The target was an HTH crp-type domain-containing protein from an unclassified Synechococcus, possibly a single domain of it. The site lay mostly along its β-strands, which offered backbone hydrogen bonds next to a patch of hydrophobic side chains. The binder was a 126-residue nanobody. All structures and binding outcomes here were computed predictions, and none was measured.

Target sequence: MSIQVIDGFIRLSAHHGDQIPETTLALMSPMEGGGFLHPKTCNLQLEALSETTLTIQYGQELISQQDDFLTEWLMALHVVRHPVKAEERLFNLLKLLVYRLGRRTREGCTLSFLLSHSRLAEIIGTTRSTVSRSMGKLRENGFISIEESKGLLTIKD

Starting nanobody: EVQLVESGGGLVQPGGSLRLSCAASGRSLTGDVMAWFRQAPGQEREFVAGINPQGTARLYADSVRGRFTNSRDNSKNTLYLQMNSLRAEDTAVYYCAAVRASGGIFSVGEGAYDYWGQGTLVTVSS

Structure prediction before any mutation:
Amino acid sequence: MSIQVIDGFIRLSAHHGDQIPETTLALMSPMEGGGFLHPKTCNLQLEALSETTLTIQYGQELISQQDDFLTEWLMALHVVRHPVKAEERLFNLLKLLVYRLGRRTREGCTLSFLLSHSRLAEIIGTTRSTVSRSMGKLRENGFISIEESKGLLTIKD
Amino acid sequence: EVQLVESGGGLVQPGGSLRLSCAASGRSLTGDVMAWFRQAPGQEREFVAGINPQGTARLYADSVRGRFTNSRDNSKNTLYLQMNSLRAEDTAVYYCAAVRASGGIFSVGEGAYDYWGQGTLVTVSS
């Protein structure tokens, strides 16, 4: 299977049925995509993070040793979960997101979409309420800014 | 009970157009991911197009990119597939599928869809 994002942002996840929580595998943009094996033990799911158009191509001939983007995402998400404190995990995730999916602005690096606090909690392994408090602290202390009406998150230099 | 009924299939010449409809009944599917699949004779069923509940994300098989457009009308509980520039390889039975989704999530594998129509035949004759 090969996935190419034409426009927008997409979240790739694994769904194992009702008893196993959905697990985020990668976030994708027009600059990131490629071939990978579809796991036999789960269903892959796509969630639009913005207005999105994408293509899918099936077939084993599309699988190559150059599909490192998913491996890099899995490793990066694993590293993000390493710190004991949830606030550190959250800020590390936000830095990863702006690094991979954001763009440079005058004030710093800006992400063009917002993940819900529930989604952030799933990715870093904590509760929504913990994410809400940690987001508040990061914002209050000047590490991030959020323009909710425009769906923008900026990490300041 | 959810029922999906496809319509709009038929015989068309190469380069022609068709519009498929999938009418849903039994409950509102406004919270569902909906998709089109197709199966040619002697082949496995393949994904064609998908759309999230809000209609803000559209997913296409690469083979139909730029030629097919899916859409939904939640007020009519109906999914559409506009097929343009049809080719002989588009000949297949086209199936509508649905699954309840949270937050605009949609699945790409046929095994993730709970409800299926009986299909409508599209024949592209050269």

Residues were numbered sequentially along each chain, not by an antibody scheme. In the starting model, binder T56 and R58 in CDR2, with framework Y60 and D62, paired backbone to backbone with target T52, L54 and I56. In CDR3, binder F106 made a backbone hydrogen bond with target L46, while binder I105 and V108 packed against the target on either side.

## Variant 1: L59H

For L to H at position 59, the predicted binding verdict was unfavorable. This CDR2 leucine had rested against target L46, L54 and I56, and with histidine the complex could not be modelled reliably. A polar imidazole ring was probably a poor match for that aliphatic surface. The starting design was kept.

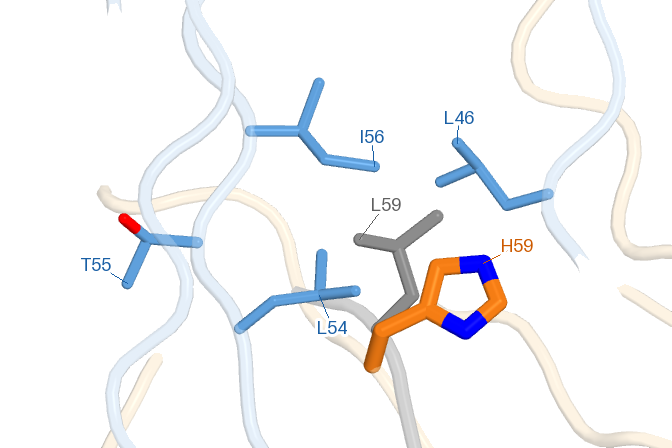
L to H at position 59, with the old side chain gray, the new one orange, and target L46, L54, T55 and I56 blue. In every panel, a dashed line is a polar contact in that particular model; a bond that most other predictions lack is treated as absent in the text.

## Variant 2: G103M and G104M

As I read the prediction, G to M at both positions 103 and 104 was a loss for binding. In CDR3, G103 had only grazed target E47, and G104 had grazed target L46, E47 and A48. The variant had no dependable pose and was dropped. The loop may have needed glycine's small size or flexibility, though neither mutation could be blamed separately.

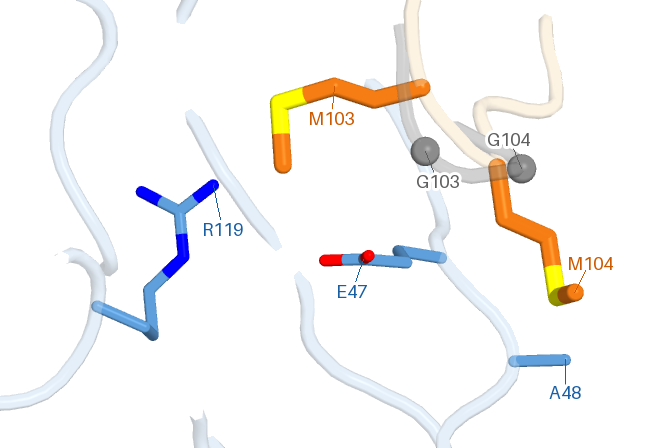
G to M at positions 103 and 104, with target E47, A48 and R119.

## Variant 3: L59E

Here L to E at position 59 lowered predicted binding. The binder's placement became uncertain, but the original pose would have put a carboxylate against target L46, L54 and I56. Burying a charge without a partner is costly, and together with histidine this suggested a need for a nonpolar residue. Leucine stayed.

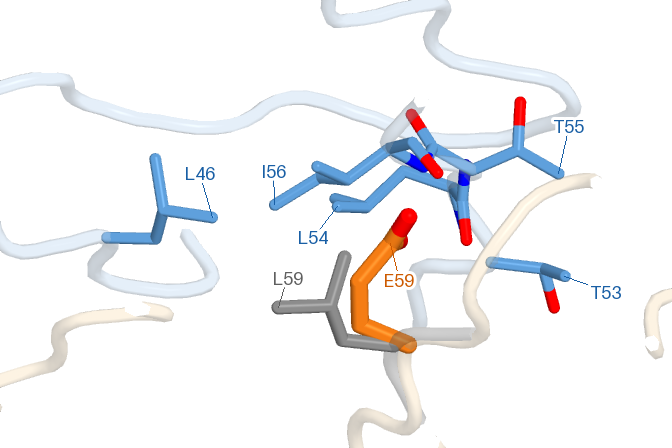
L to E at position 59, laid onto the earlier pose, with target L46, L54 and I56.

## Variant 4: G104W

The variant with G to W at position 104 behaved as a compromised binder in the prediction. Glycine had skimmed target L46, E47 and A48, whereas tryptophan gave no trustworthy arrangement. The large indole may have crowded the interface or changed the loop's shape, and it was not retained.

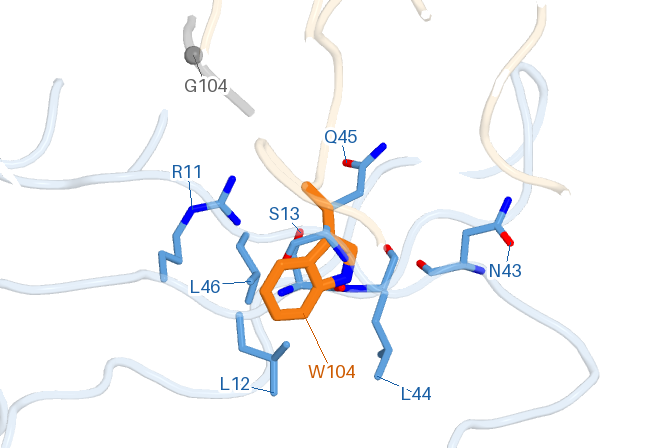
G to W at position 104, laid onto the earlier pose, with target residues including R11, L12, L44, Q45 and L46.

## Variant 5: F106L

With F to L at position 106, the binder was predicted to engage the target about as strongly as the best design so far. Phenylalanine had both packed against target L46 and bonded to its backbone. Leucine could plausibly do the same, but its pose was too uncertain to confirm that. F106 remained.

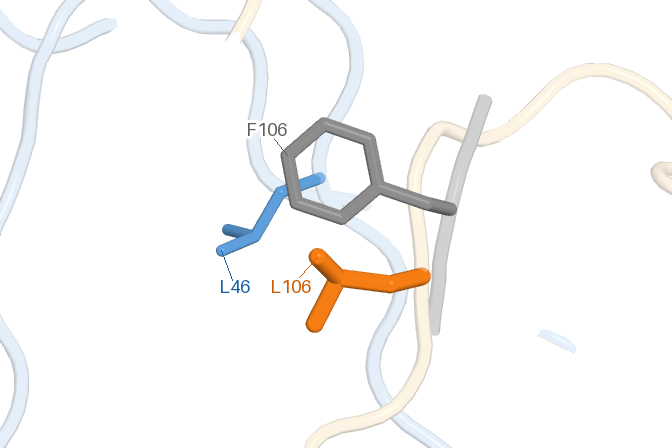
F to L at position 106, with target L46.

## Variant 6: A112P

For A to P at position 112, the computed binding verdict was favorable. Neither residue at this CDR3 position held a steady contact with the target. Elsewhere in the loop, however, binder V108 gained a backbone hydrogen bond with target L44 and packing against target L44 and Q45. Proline restricts the backbone, so it may have helped hold CDR3 in a shape that fitted the strand. The mutation was carried forward.

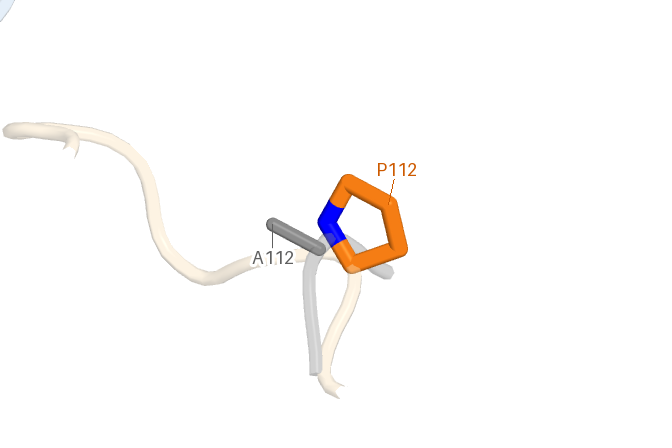
A to P at position 112, with the old binder laid onto the new pose and no target residue near enough to draw.

## Variant 7: F106P

To my eye, F to P at position 106 was a large predicted loss for binding. F106 had paired with the backbone of target L46 and leaned on that residue, and no reliable pose emerged with proline. Proline lacks an amide hydrogen and fits poorly into paired strands, which probably disrupted this attachment. The variant was dropped.

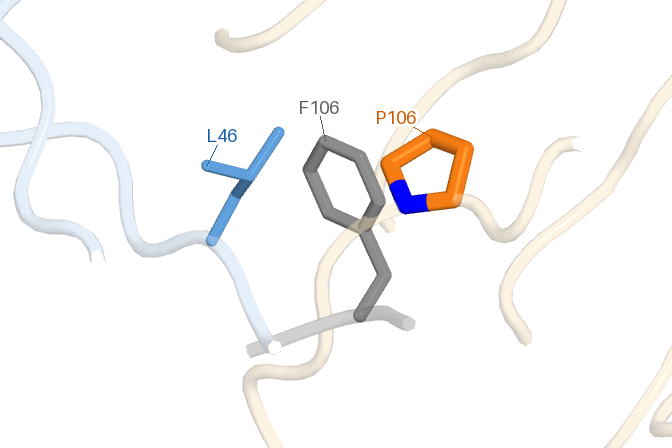
F to P at position 106, laid onto the earlier pose, with target L46.

## Variant 8: R58I

Here R to I at position 58 sharply lowered predicted binding. In the best design so far, this CDR2 arginine formed a salt bridge with target E51 and backbone hydrogen bonds with target T52 and L54. Isoleucine left the complex poorly defined. Losing the charge and reach of arginine may have unsettled the pairing, and R58 was kept.

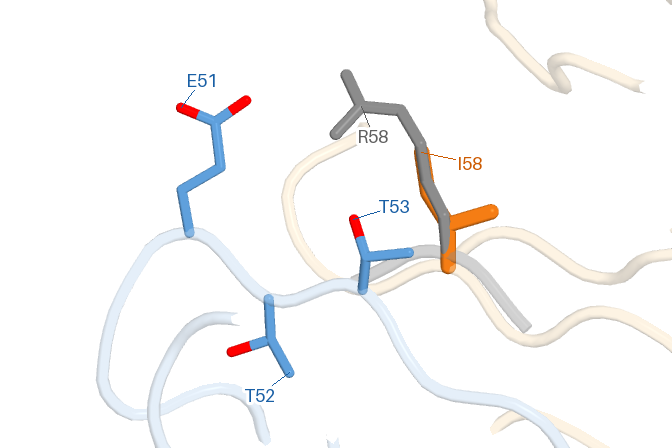
R to I at position 58, laid onto the earlier pose, with target E51, T52 and T53.

## Variant 9: G104L

The variant with G to L at position 104 was modelled as a severely compromised binder. Glycine had only brushed target L46 and E47, and the leucine variant could not be placed with confidence. With so little contact to lose, the likelier cause was a lack of room or backbone freedom. Glycine stayed.

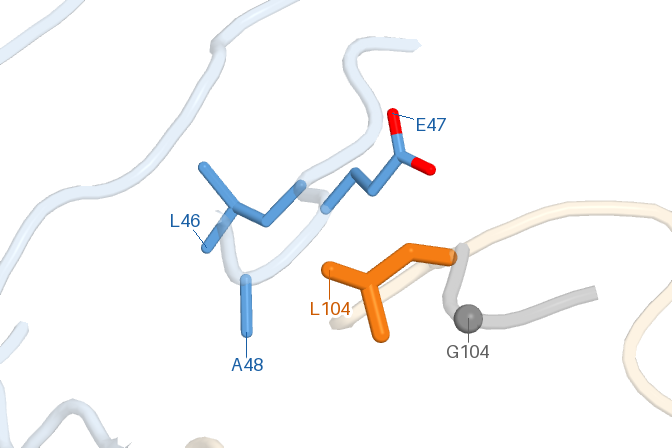
G to L at position 104, laid onto the earlier pose, with target L46, E47 and A48.

## Variant 10: R58Y

With R to Y at position 58, the binder was predicted to engage the target far less strongly than the best design so far. No dependable pose showed whether the backbone bonds to target T52 and L54 survived. Tyrosine is large and can hydrogen bond, but like isoleucine it could not supply a salt bridge to target E51, a possible cause of both losses. It was set aside.

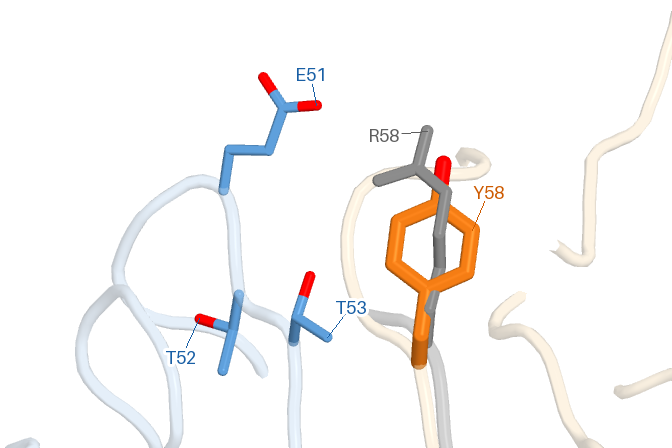
R to Y at position 58, laid onto the earlier pose, with target E51, T52 and T53.

## Variant 11: V108M

For V to M at position 108, the predicted binding verdict was unfavorable. This CDR3 valine had nestled among target M1, L44, Q45 and L46 while bonding to the backbone of L44. The methionine variant's placement was uncertain. Its longer, more flexible side chain may have fitted poorly despite being hydrophobic. Valine was retained.

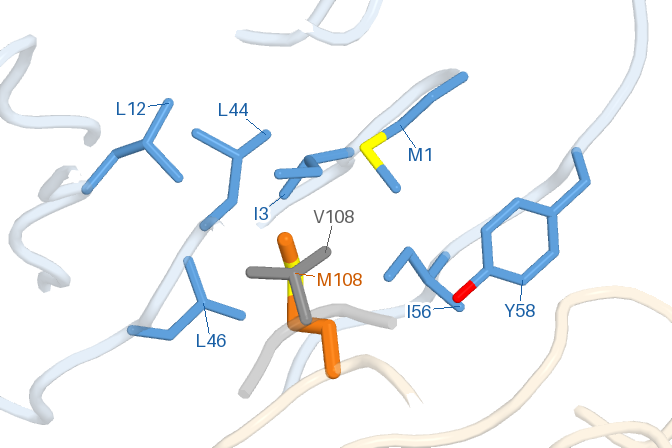
V to M at position 108, with target residues including M1, I3, L44 and L46.

## Variant 12: T56S and I105R

As I saw it, T to S at position 56 with I to R at position 105 was a predicted gain for binding. In CDR2, serine preserved threonine's backbone hydrogen bond with target T52. In CDR3, isoleucine had lain against target Q45 and E47, whereas arginine packed against Q45 and formed a salt bridge with target E22.

Arginine also came close to the like charges of target R11 and R119. The new salt bridge may have outweighed that repulsion, but neither mutation was tested alone. Both were carried forward alongside P112.

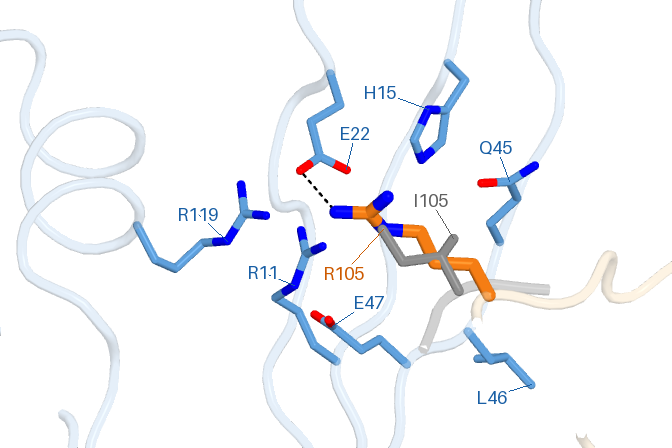
I to R at position 105, with target residues including R11, E22, Q45, E47 and R119.

## Variant 13: R105E and V108Q

Here R to E at position 105 with V to Q at position 108 greatly lowered predicted binding, and no reliable pose remained. Reversing the charge at 105 would have turned attraction to target E22 into repulsion, even with target R11 and R119 nearby. Glutamine put a polar amide where valine had met target M1, L44 and L46. Either or both could have caused the loss, and neither was kept.

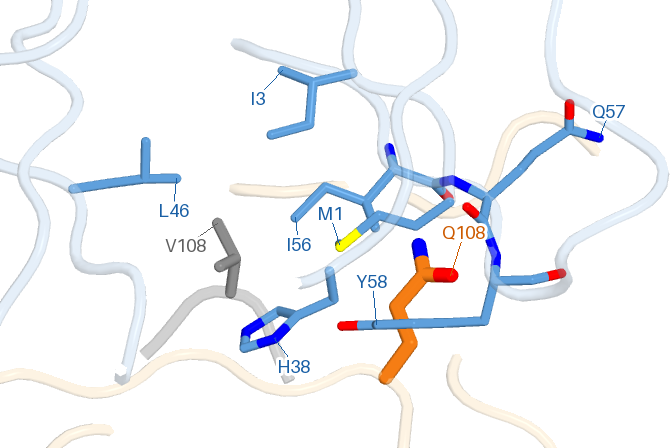
V to Q at position 108, laid onto the earlier pose, with target residues including M1, L46, I56 and Y58.

## Variant 14: V108L

The variant with V to L at position 108 behaved as a badly compromised binder in the model. Leucine kept the packing against target M1, L44 and L46 and the hydrogen bond to target Y58, and it also reached target I3. However, the backbone hydrogen bond with target L44 disappeared. I inferred that the extra bulk pushed the backbones apart, costing more than the added packing returned. V108 stayed.

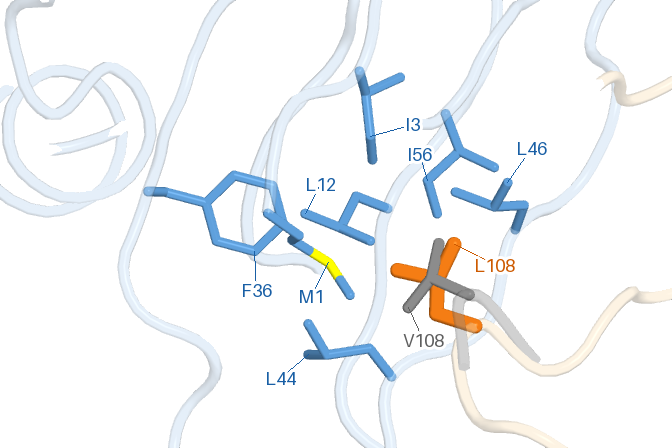
V to L at position 108, with target residues including M1, I3, L44 and L46.

## Variant 15: A57L

With A to L at position 57, the binder was predicted to engage the target far more strongly than the best design so far. This CDR2 alanine had made only glancing contact with target A48 and T52. Leucine packed against target I10, L46, T52 and L54, apparently filling a mostly hydrophobic space beyond the reach of a methyl group. Binder F106 lost its packing against target L46 but kept its backbone bond. The mutation was carried forward.

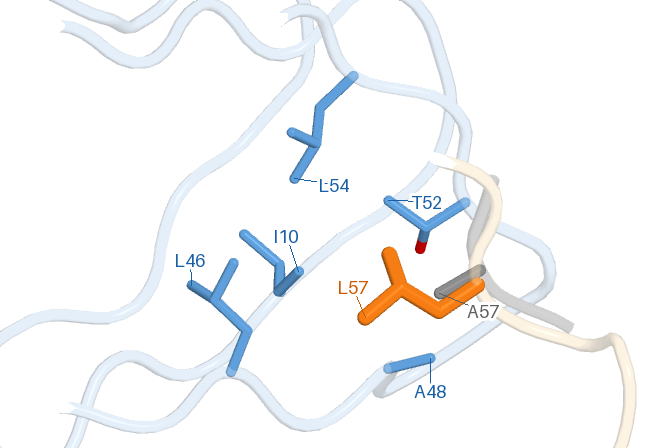
A to L at position 57, with target I10, L46, A48, T52 and L54.

## Variant 16: G104Y

For G to Y at position 104, the computed binding verdict was unfavorable. Glycine now had no steady target contact, and tyrosine only grazed target L46, E47 and A48. Neighboring binder R105 traded packing against target E47 for packing against target E22. These small shifts did not clearly explain the loss, though it fitted a loop that preferred glycine. G104 was kept.

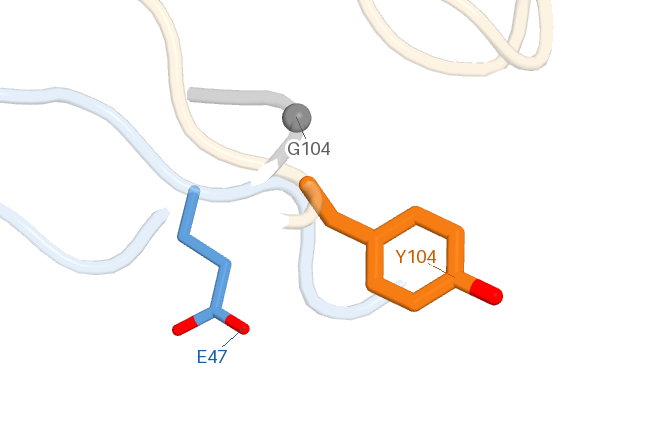
G to Y at position 104, with target E47.

## Variant 17: F106Y

On my reading, F to Y at position 106 was a non-event for predicted binding. Both residues made the same backbone hydrogen bond with target L46. With the ring no longer packed against the target, an added hydroxyl probably had little to alter. The best design so far was unchanged.

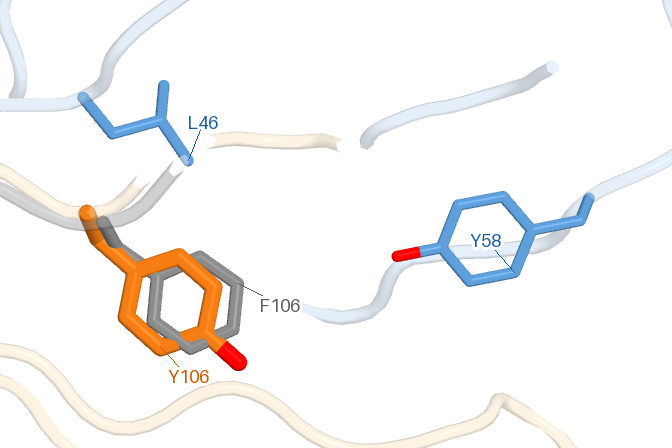
F to Y at position 106, with target L46 and Y58.

## The resulting design

The best design overall was variant 15, carrying T to S at position 56, A to L at position 57, I to R at position 105 and A to P at position 112. Its predicted binding was far better than that of the start, and its interface was modelled with confidence.

Final nanobody: EVQLVESGGGLVQPGGSLRLSCAASGRSLTGDVMAWFRQAPGQEREFVAGINPQGSLRLYADSVRGRFTNSRDNSKNTLYLQMNSLRAEDTAVYYCAAVRASGGRFSVGEGPYDYWGQGTLVTVSS

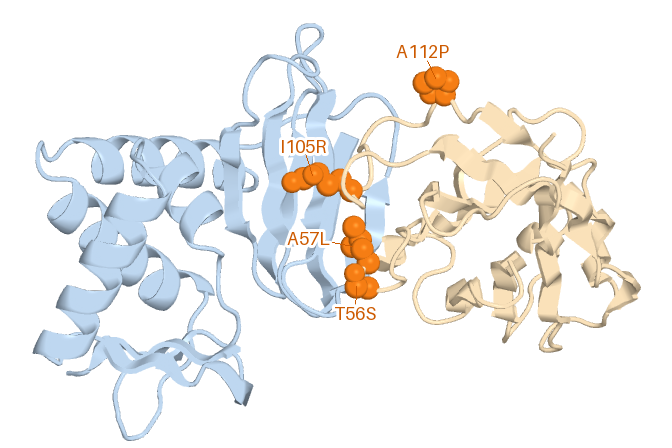
The whole final complex, with the target pale blue, the binder pale orange and the side chains that differ from the start as orange spheres.

The predictions favored a binder that paired with the target's backbone in two places. Binder positions 56, 58 and 60 bonded to target T52, L54 and I56, while positions 106 and 108 bonded to target L46 and L44. Around those bonds they favored well-fitted hydrophobic side chains: leucine at 57, leucine at 59 and a compact valine at 108. Binder F47, R65 and E110 added packing in the final model but were never varied.

Arginine was preferred at 58, although its salt bridge with target E51 was not among the final contacts. Arginine at 105, near target E22, was favored in combination with serine at 56. Proline at 112 seemed to help indirectly, and position 106 tolerated tyrosine and, with a less certain pose, leucine. The predictions argued against polar or charged residues at 59, isoleucine or tyrosine at 58, longer side chains at 108, proline at 106, and bulky replacements for glycine at 104.